# Edits to a minibinder against a cyanobacterial MerR-type protein

The target was a protein from Cyanophyceae containing a MerR-type helix-turn-helix domain, and its sequence may represent only part of the full protein. Its binding site comprised the N-terminal strand and nearby loops. The starting design was an 89-residue minibinder.

Target: MEKQFFTSKQAAQMTGCTLRQLQYWREKEVIVPTINGTGTGRSVYYSRSEVMELAVMEYCLKVGLNFEAAAATVKRLKDEGLILTNDEKAPRRFMLCWDGIKGRLTFMEFELKKAIALLEKGKAIIPVWLDEIYQGLSLKV

Starting design: DEITEEAPPALIERNGQEYIVDPEQIRKGKNSVLTLRIFRVSGDYTELEEVARYIFRGRHDSLEAQQKAQGFETVVDLMRYYLDLALAQ

Predicted structure:
Amino acid sequence: MEKQFFTSKQAAQMTGCTLRQLQYWREKEVIVPTINGTGTGRSVYYSRSEVMELAVMEYCLKVGLNFEAAAATVKRLKDEGLILTNDEKAPRRFMLCWDGIKGRLTFMEFELKKAIALLEKGKAIIPVWLDEIYQGLSLKV
Amino acid sequence: DEITEEAPPALIERNGQEYIVDPEQIRKGKNSVLTLRIFRVSGDYTELEEVARYIFRGRHDSLEAQQKAQGFETVVDLMRYYLDLALAQ
Repeated sequence: MEKQFFTSKQAAQMTGCTLRQLQYWREKEVIVPTINGTGTGRSVYYSRSEVMELAVMEYCLKVGLNFEAAAATVKRLKDEGLILTNDEKAPRRFMLCWDGIKGRLTFMEFELKKAIALLEKGKAIIPVWLDEIYQGLSLKV
Repeated sequence: DEITEEAPPALIERNGQEYIVDPEQIRKGKNSVLTLRIFRVSGDYTELEEVARYIFRGRHDSLEAQQKAQGFETVVDLMRYYLDLALAQ
């Protein structure tokens, strides 16, 4: 039985991340590769789901989230088992919404009516559509 | 910005042990070198020991090229073959 893995270089190329980012996120334990050796050279290998985690992290940073907010989003998705790398279930779509009372972005399942209501009030909405992020990866070959 | 044409590594299980077969293509002037490195993985995936290395030189510069030239059905079949070859020694 075999499982596909990716080197740091491959994972970075597929997601648009830099090798420096991958190293930093390993050190901060935001995204830790399944095979995580301590030697020199090629000693770490990422799984398919971890490449998806990198893609989500990169997306969050690209749309303007700071490191802490992006890492929290990835952690929430990972802890709830929401990082899926197949197409057999309905697309998992989420959004980050500004909560003026809490003074922060809140993470929730995407709901069209709620998104429209918030936009009518001029509030920021950041979609986190896992199916779209997955489609942007090169891991589909 | 080097261009490398390498297939993703594969984790393969044999006799209760897990191994990474890691193909790497490196350009050297006008030729390419494909190297298959095989590591035994242990210590809860934190310890890697290289147990074999196979080198293919010349115009065949990808795992798919070697797969087809040697008559394997898939690139994973080629990786399994060289893992089994390494473990037979």

In the starting complex, binder Pro9 and Leu11 formed backbone hydrogen bonds with target Phe5 and Lys3. Binder Ile20 and Leu48 packed against a hydrophobic patch made by target Phe5, Ile35 and Tyr45, while binder Glu6, Asp22 and Glu24 formed salt bridges with target Arg42. Both chains had a tyrosine at position 45.

All structures and outcomes here were computed: a prediction model's score for the interface, with no assay, decided each verdict. Each design was compared with its parent, the best design up to that point.

## T4I/Y45R

T4I/Y45R left the score essentially level, and the parent was retained. Binder Thr4 had only grazed target Lys9, and isoleucine made no lasting contact. Arg45, like the tyrosine it replaced in the binder's loop, packed on target Thr34 and Ile35 and kept the backbone hydrogen bond to Asn36, suggesting that an aromatic ring was dispensable there. Elsewhere, binder Ile20 lost contact with target Phe5.

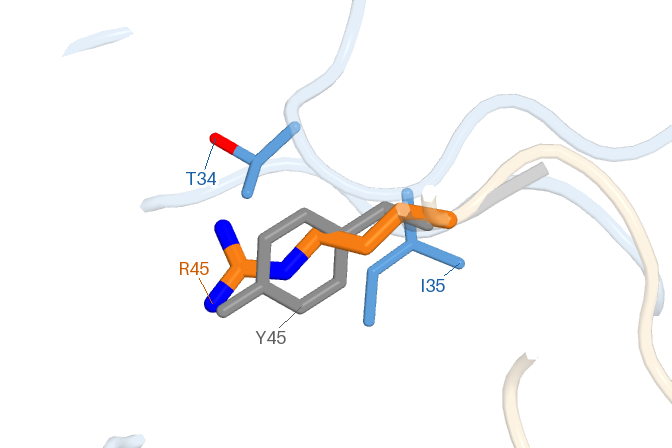
Y45R beside target Thr34 and Ile35, with the old side chain in gray, the new one in orange and target residues in blue. Each close-up shows one of several predicted models, with close polar atoms joined by dashes; the text follows the consensus of the predictions, so the two can differ.

## L11M/E13Q/Y45D

L11M/E13Q/Y45D was far inferior by the score. The model could not place this binder with confidence, so its new contacts were unknown. In the parent's first strand, Leu11 had packed on target Phe5, whereas Glu13 barely reached target Met1. A short, charged aspartate at binder position 45 may have covered target Ile35 poorly, although the edits could not be separated.

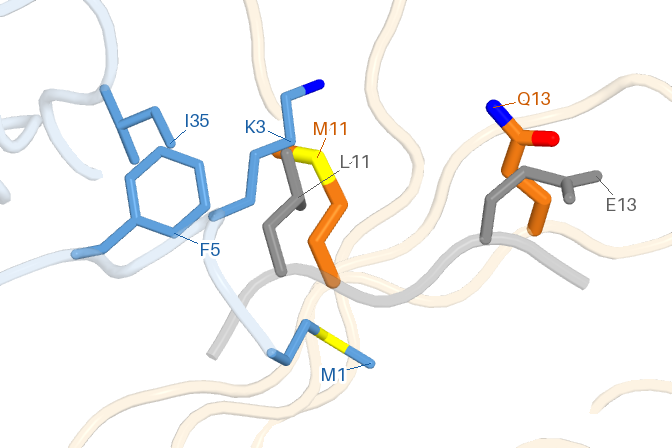
L11M and E13Q with target Met1, Lys3, Phe5 and Ile35.

## E6R/P9D/V76Y

E6R/P9D/V76Y was expected to hurt binding severely, and no reliable pose emerged. E6R reversed the charge of a salt-bridge partner of target Arg42. P9D replaced a rigid loop residue that had packed on target Thr7 and Tyr45, and V76Y added bulk where the binder's second helix met target Glu2. Any of these could have disturbed the interface.

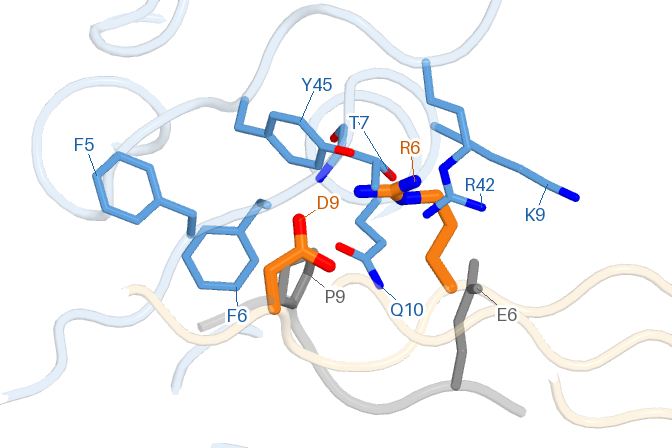
P9D and E6R, laid onto the parent's pose, with target Phe5, Thr7, Arg42, Tyr45 and neighbors.

## E6P/I20W/V76I

With E6P/I20W/V76I, the score fell far below the parent's, and the binder's placement became uncertain. Ile20, in the binder's second strand, had rested against target Phe5 and Tyr45, where tryptophan may have been too large. The design also removed an acidic partner of target Arg42 and enlarged the valine touching target Glu2.

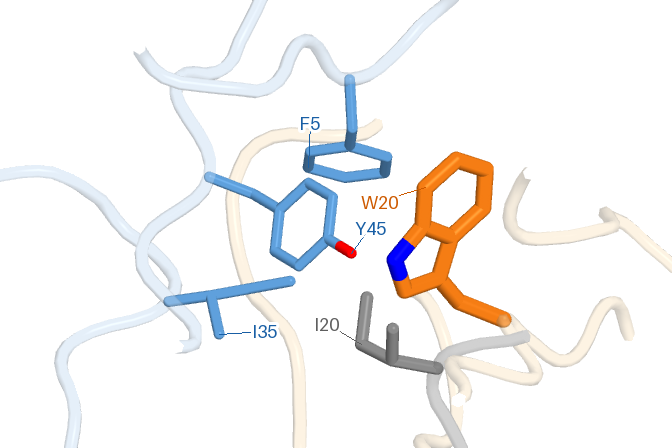
I20W with target Phe5, Ile35 and Tyr45.

## L11S/L48R

The pair L11S/L48R was predicted to hurt greatly and gave no dependable complex. Binder Leu11 had covered target Phe5, and Leu48, in the fourth strand, had covered target Ile35 and Tyr45. A small polar residue and a charged one probably made poor partners for this nonpolar surface.

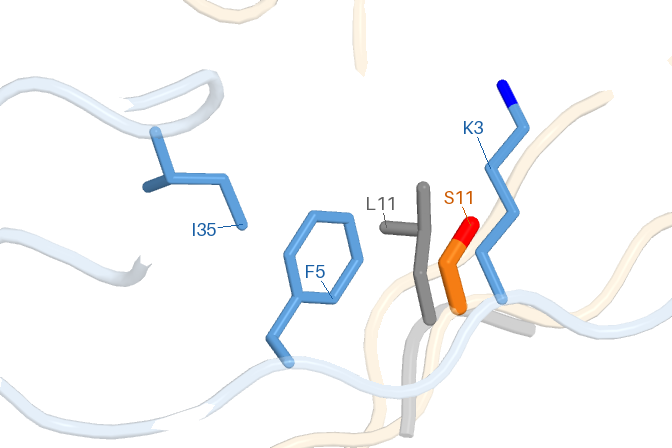
L11S with target Lys3, Phe5 and Ile35.

## L11Q/D22E/Y45H

L11Q/D22E/Y45H scored as markedly inferior, with its pose unresolved. Binder Asp22 had both paired with target Arg42 and hydrogen-bonded to target Tyr45. Glutamate preserved the charge but added a methylene, which may have spoiled that geometry. The other edits made the binder more polar opposite target Phe5 and Ile35.

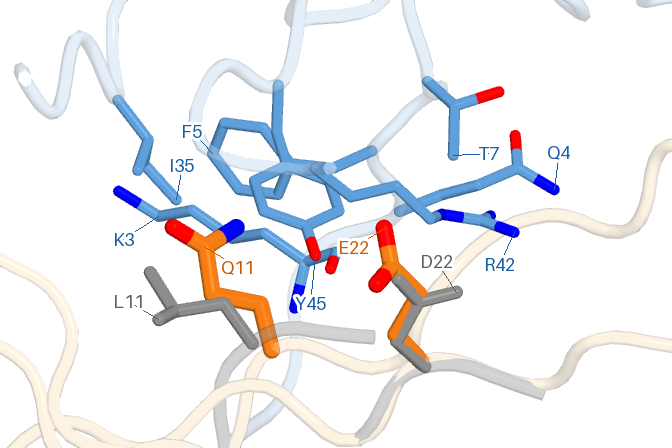
L11Q and D22E, laid onto the parent's pose, with target Lys3, Phe5, Arg42, Tyr45 and neighbors.

## D22E/Y45E

A large penalty was also expected for D22E/Y45E, which the model could not position reliably. Binder Leu11 was intact this time, leaving the longer acid near target Arg42 and the new negative charge beside target Thr34 and Ile35 as possible causes. Because both designs containing D22E also changed position 45, its own effect remained unknown.

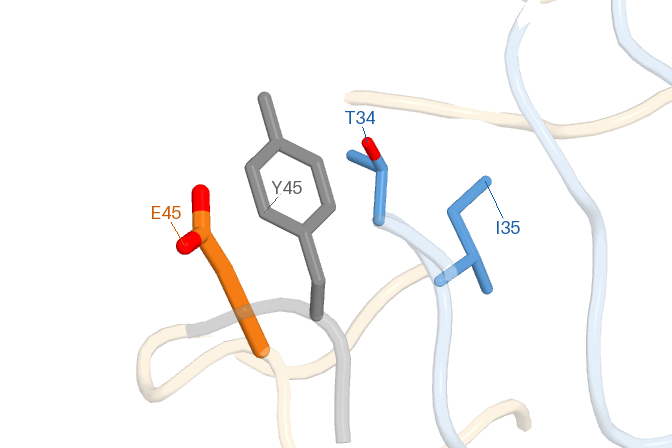
Y45E, laid onto the parent's pose, with target Thr34 and Ile35.

## T4S/L11T/Y45M

By the score, T4S/L11T/Y45M was much inferior, and it yielded no trustworthy contacts. Binder Thr4 had been peripheral, so the other edits were likelier causes. Threonine at position 11 offered less nonpolar surface to target Phe5, and methionine at position 45 may have fitted target Thr34 and Ile35 differently from tyrosine or arginine.

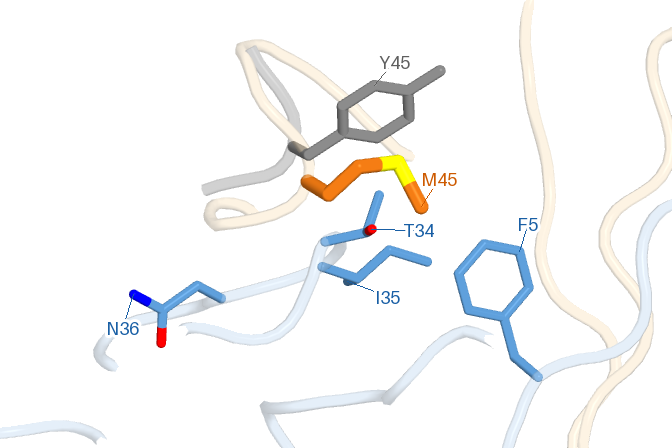
Y45M with target Phe5, Thr34, Ile35 and Asn36.

## P8R/I20L

P8R/I20L was expected to help, and this design became the parent. In the binder's N-terminal loop, Arg8 packed on target Gln4 and Phe6, as proline had. Leu20 kept the contact with target Tyr45 but exchanged Phe5 for Ile35. Moving the side-chain branch outward may have suited the hydrophobic patch, or arginine may have offered more packing surface; neither edit was tested alone. Binder Glu6 no longer held its salt bridge to target Arg42.

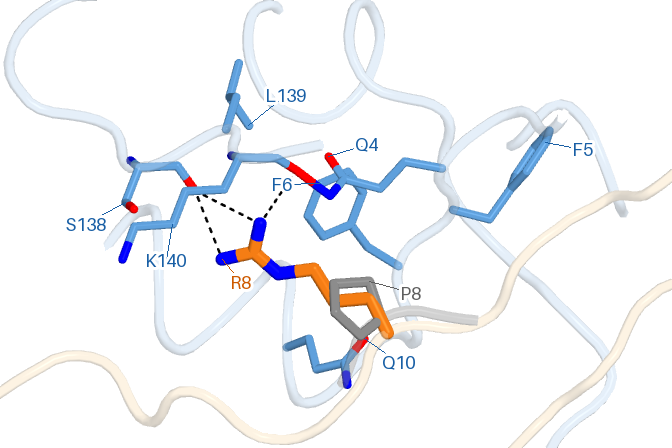
P8R with target Gln4, Phe5, Phe6, Gln10 and neighbors.

## E6L/L48A

Against the new parent, E6L/L48A was far inferior by the score and lacked a credible pose. Since binder Glu6 now had no steady contact, L48A was the more plausible cause. Alanine would have removed most of the side chain that lay against target Ile35 and Tyr45.

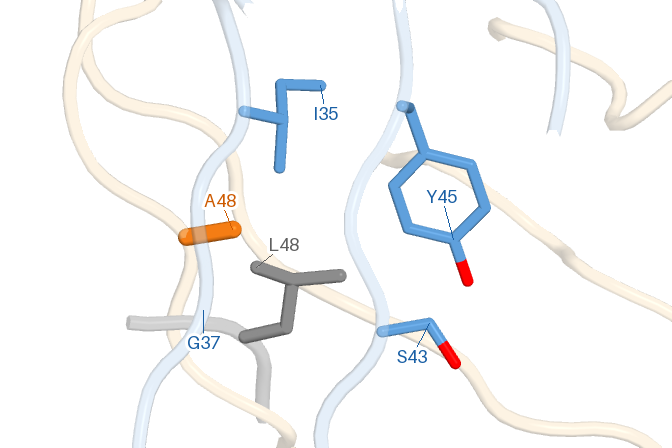
L48A with target Ile35, Gly37, Ser43 and Tyr45.

## E6Q/L11A

E6Q/L11A was expected to hurt substantially. Binder Ala11 nevertheless kept the backbone hydrogen bond to target Lys3 and still touched Phe5. Binder Gln6 brushed target Gln10, and binder Leu48 gained a contact with target Ser43. These contacts did not explain the decline, although a methyl group would presumably have covered less of Phe5 than leucine did.

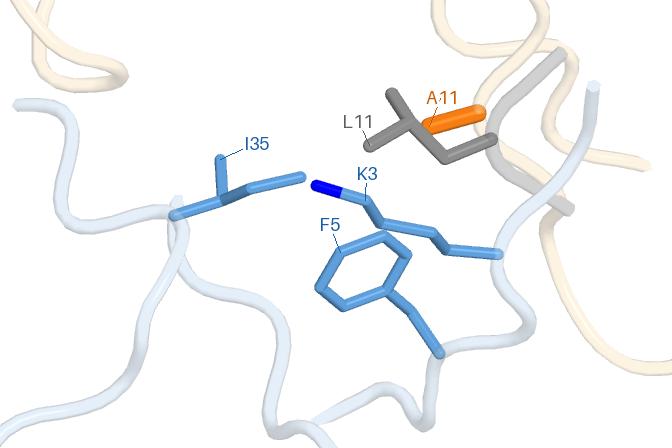
L11A with target Lys3, Phe5 and Ile35.

## I12Y/E24L/T46V

The score placed I12Y/E24L/T46V far behind the parent, and the binding mode was undetermined. Binder Ile12 had only skimmed target Glu2, and Thr46 had lightly touched the target loop from Asn36 to Thr38. Binder Glu24, by contrast, had packed on target Arg42 and formed a salt bridge with it. Leucine could not supply that charge, making E24L the leading suspect.

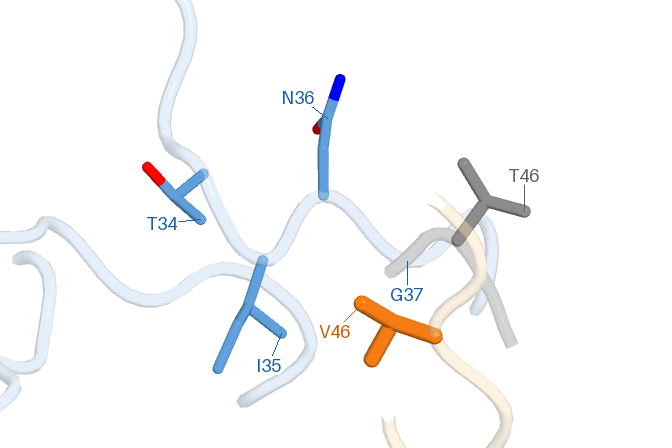
T46V, laid onto the parent's pose, with target Thr34, Ile35, Asn36 and Gly37.

## L11M/V76N

L11M/V76N proved considerably inferior by the score. Binder Met11 retained leucine's contacts with target Lys3 and Phe5 and also reached Ile35, while binder Asn76 still packed on target Glu2. The contacts thus gave no clear explanation. Methionine's flexibility or asparagine's poor fit to a helix may have outweighed the extra contact.

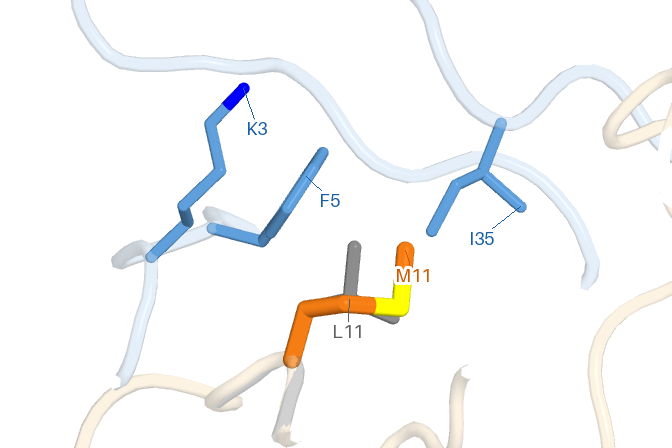
L11M with target Lys3, Phe5 and Ile35.

## T4S/R8Q/Y45V

T4S/R8Q/Y45V was predicted to do considerable harm, and no convincing pose was found. Binder Thr4 had no stable contact to lose. Glutamine shortened the residue lying on target Gln4 and Phe6, and valine put a short, branched side chain opposite target Thr34 and Ile35. Either change may have reduced packing.

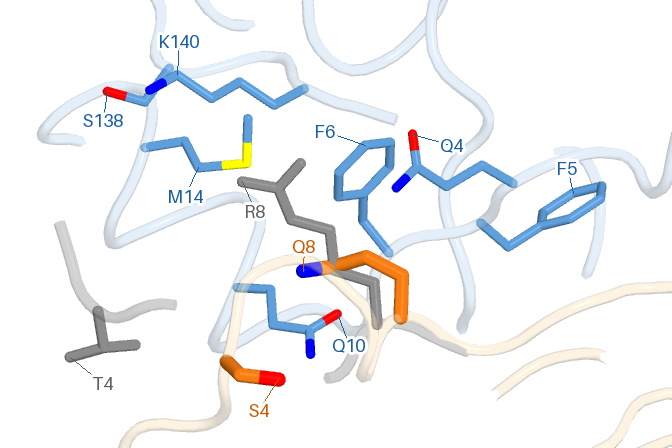
R8Q and T4S with target Gln4, Phe6, Gln10, Met14 and neighbors.

## E6S/R8Y/Q70L

E6S/R8Y/Q70L was superior by the score and replaced the parent. Binder Tyr8 kept the packing on target Gln4 and Phe6 and extended it to Gln10, and binder Pro23 gained a backbone hydrogen bond to target Arg42. Neither position 6 nor position 70, in the binder's first helix, contacted the target steadily before or after. The broad aromatic ring was therefore a plausible source of the gain, though indirect effects of the other edits could not be excluded.

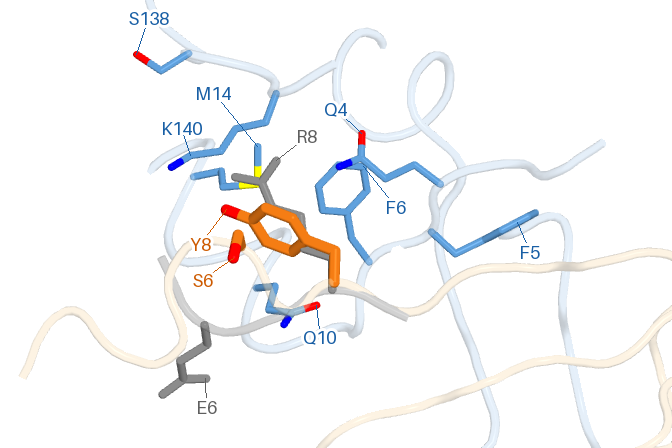
R8Y and E6S with target Gln4, Phe6, Gln10, Met14 and neighbors.

## L11Y/L48V

Relative to this parent, L11Y/L48V was expected to hurt badly, and the model did not settle on a pose. Tyrosine may have crowded the space at target Phe5, while the shorter valine may have fallen short of target Ile35 and Tyr45. Retaining hydrophobic character at both positions was apparently insufficient.

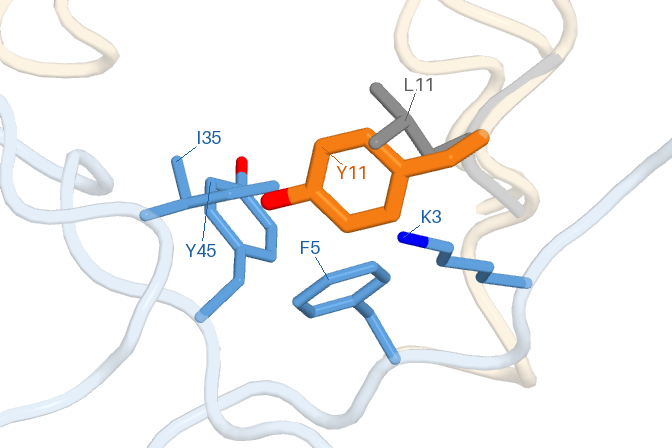
L11Y, laid onto the parent's pose, with target Lys3, Phe5, Ile35 and Tyr45.

## D22W/E24Y

D22W/E24Y was greatly inferior by the score. Both binder salt bridges to target Arg42 disappeared, as did the hydrogen bond to target Tyr45. The binder adopted a different pose, with Trp22 against target Tyr59, Pro127 and Trp129, and Tyr24 just reaching target Val63. This shift suggested that the acidic pair had helped to locate the binder at its original site.

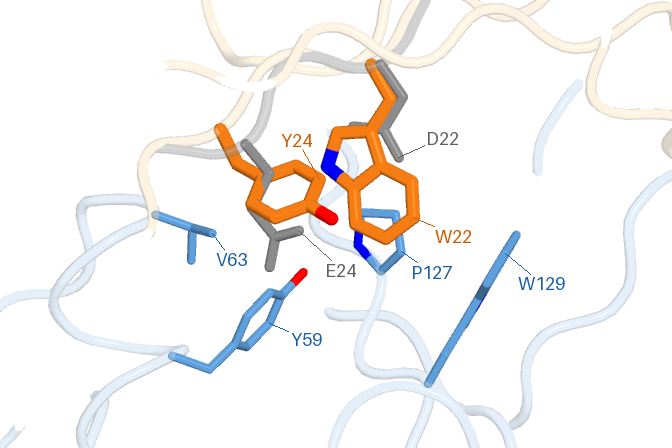
D22W and E24Y, with the parent laid onto the new pose, beside target Tyr59, Val63, Pro127 and Trp129.

## The final design

The best design overall came from P8R/I20L followed by E6S/R8Y/Q70L, a net change of E6S/P8Y/I20L/Q70L. It was far superior to the starting design by the score, and its interface was predicted with confidence.

Final design: DEITESAYPALIERNGQEYLVDPEQIRKGKNSVLTLRIFRVSGDYTELEEVARYIFRGRHDSLEAQQKALGFETVVDLMRYYLDLALAQ

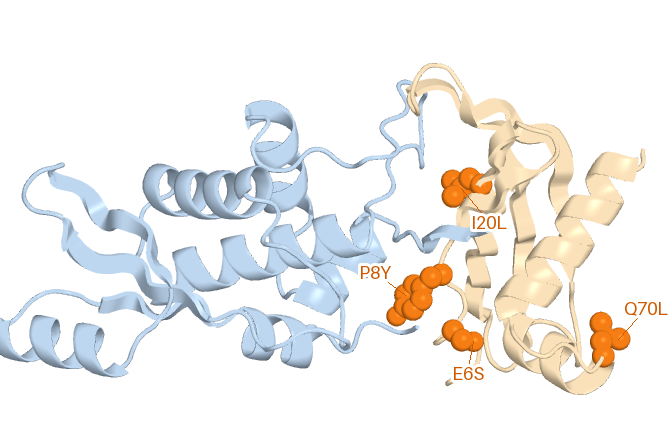
The whole final complex, with the target in pale blue, the binder in pale orange and side chains differing from the start as orange spheres.

## What the predictions favored

The predictions favored a binder that paired its backbone with target Lys3, Phe5 and Asn36, through Leu11, Pro9 and Tyr45 respectively, and covered target Phe5, Ile35 and Tyr45 with leucines at positions 11, 20 and 48. Every design that replaced Leu11 or Leu48 scored far lower, although each carried other edits. The best design also had tyrosine at position 8, spread across target Gln4, Phe6 and Gln10. At binder position 45, tyrosine or arginine was acceptable, whereas acidic residues, histidine, methionine and valine appeared only in much inferior designs.

Around target Arg42, the predictions favored binder Asp22 and Glu24, with Asp22 also hydrogen-bonding to target Tyr45; a third acid at position 6 was unnecessary. Binder Val76 and Arg80 supplied packing and a salt bridge at target Glu2, and no design replacing Val76 scored well. The changes to avoid, by these predictions, were removing the acidic pair, placing charge against the hydrophobic patch, and shrinking or greatly enlarging the aliphatic residues that covered it.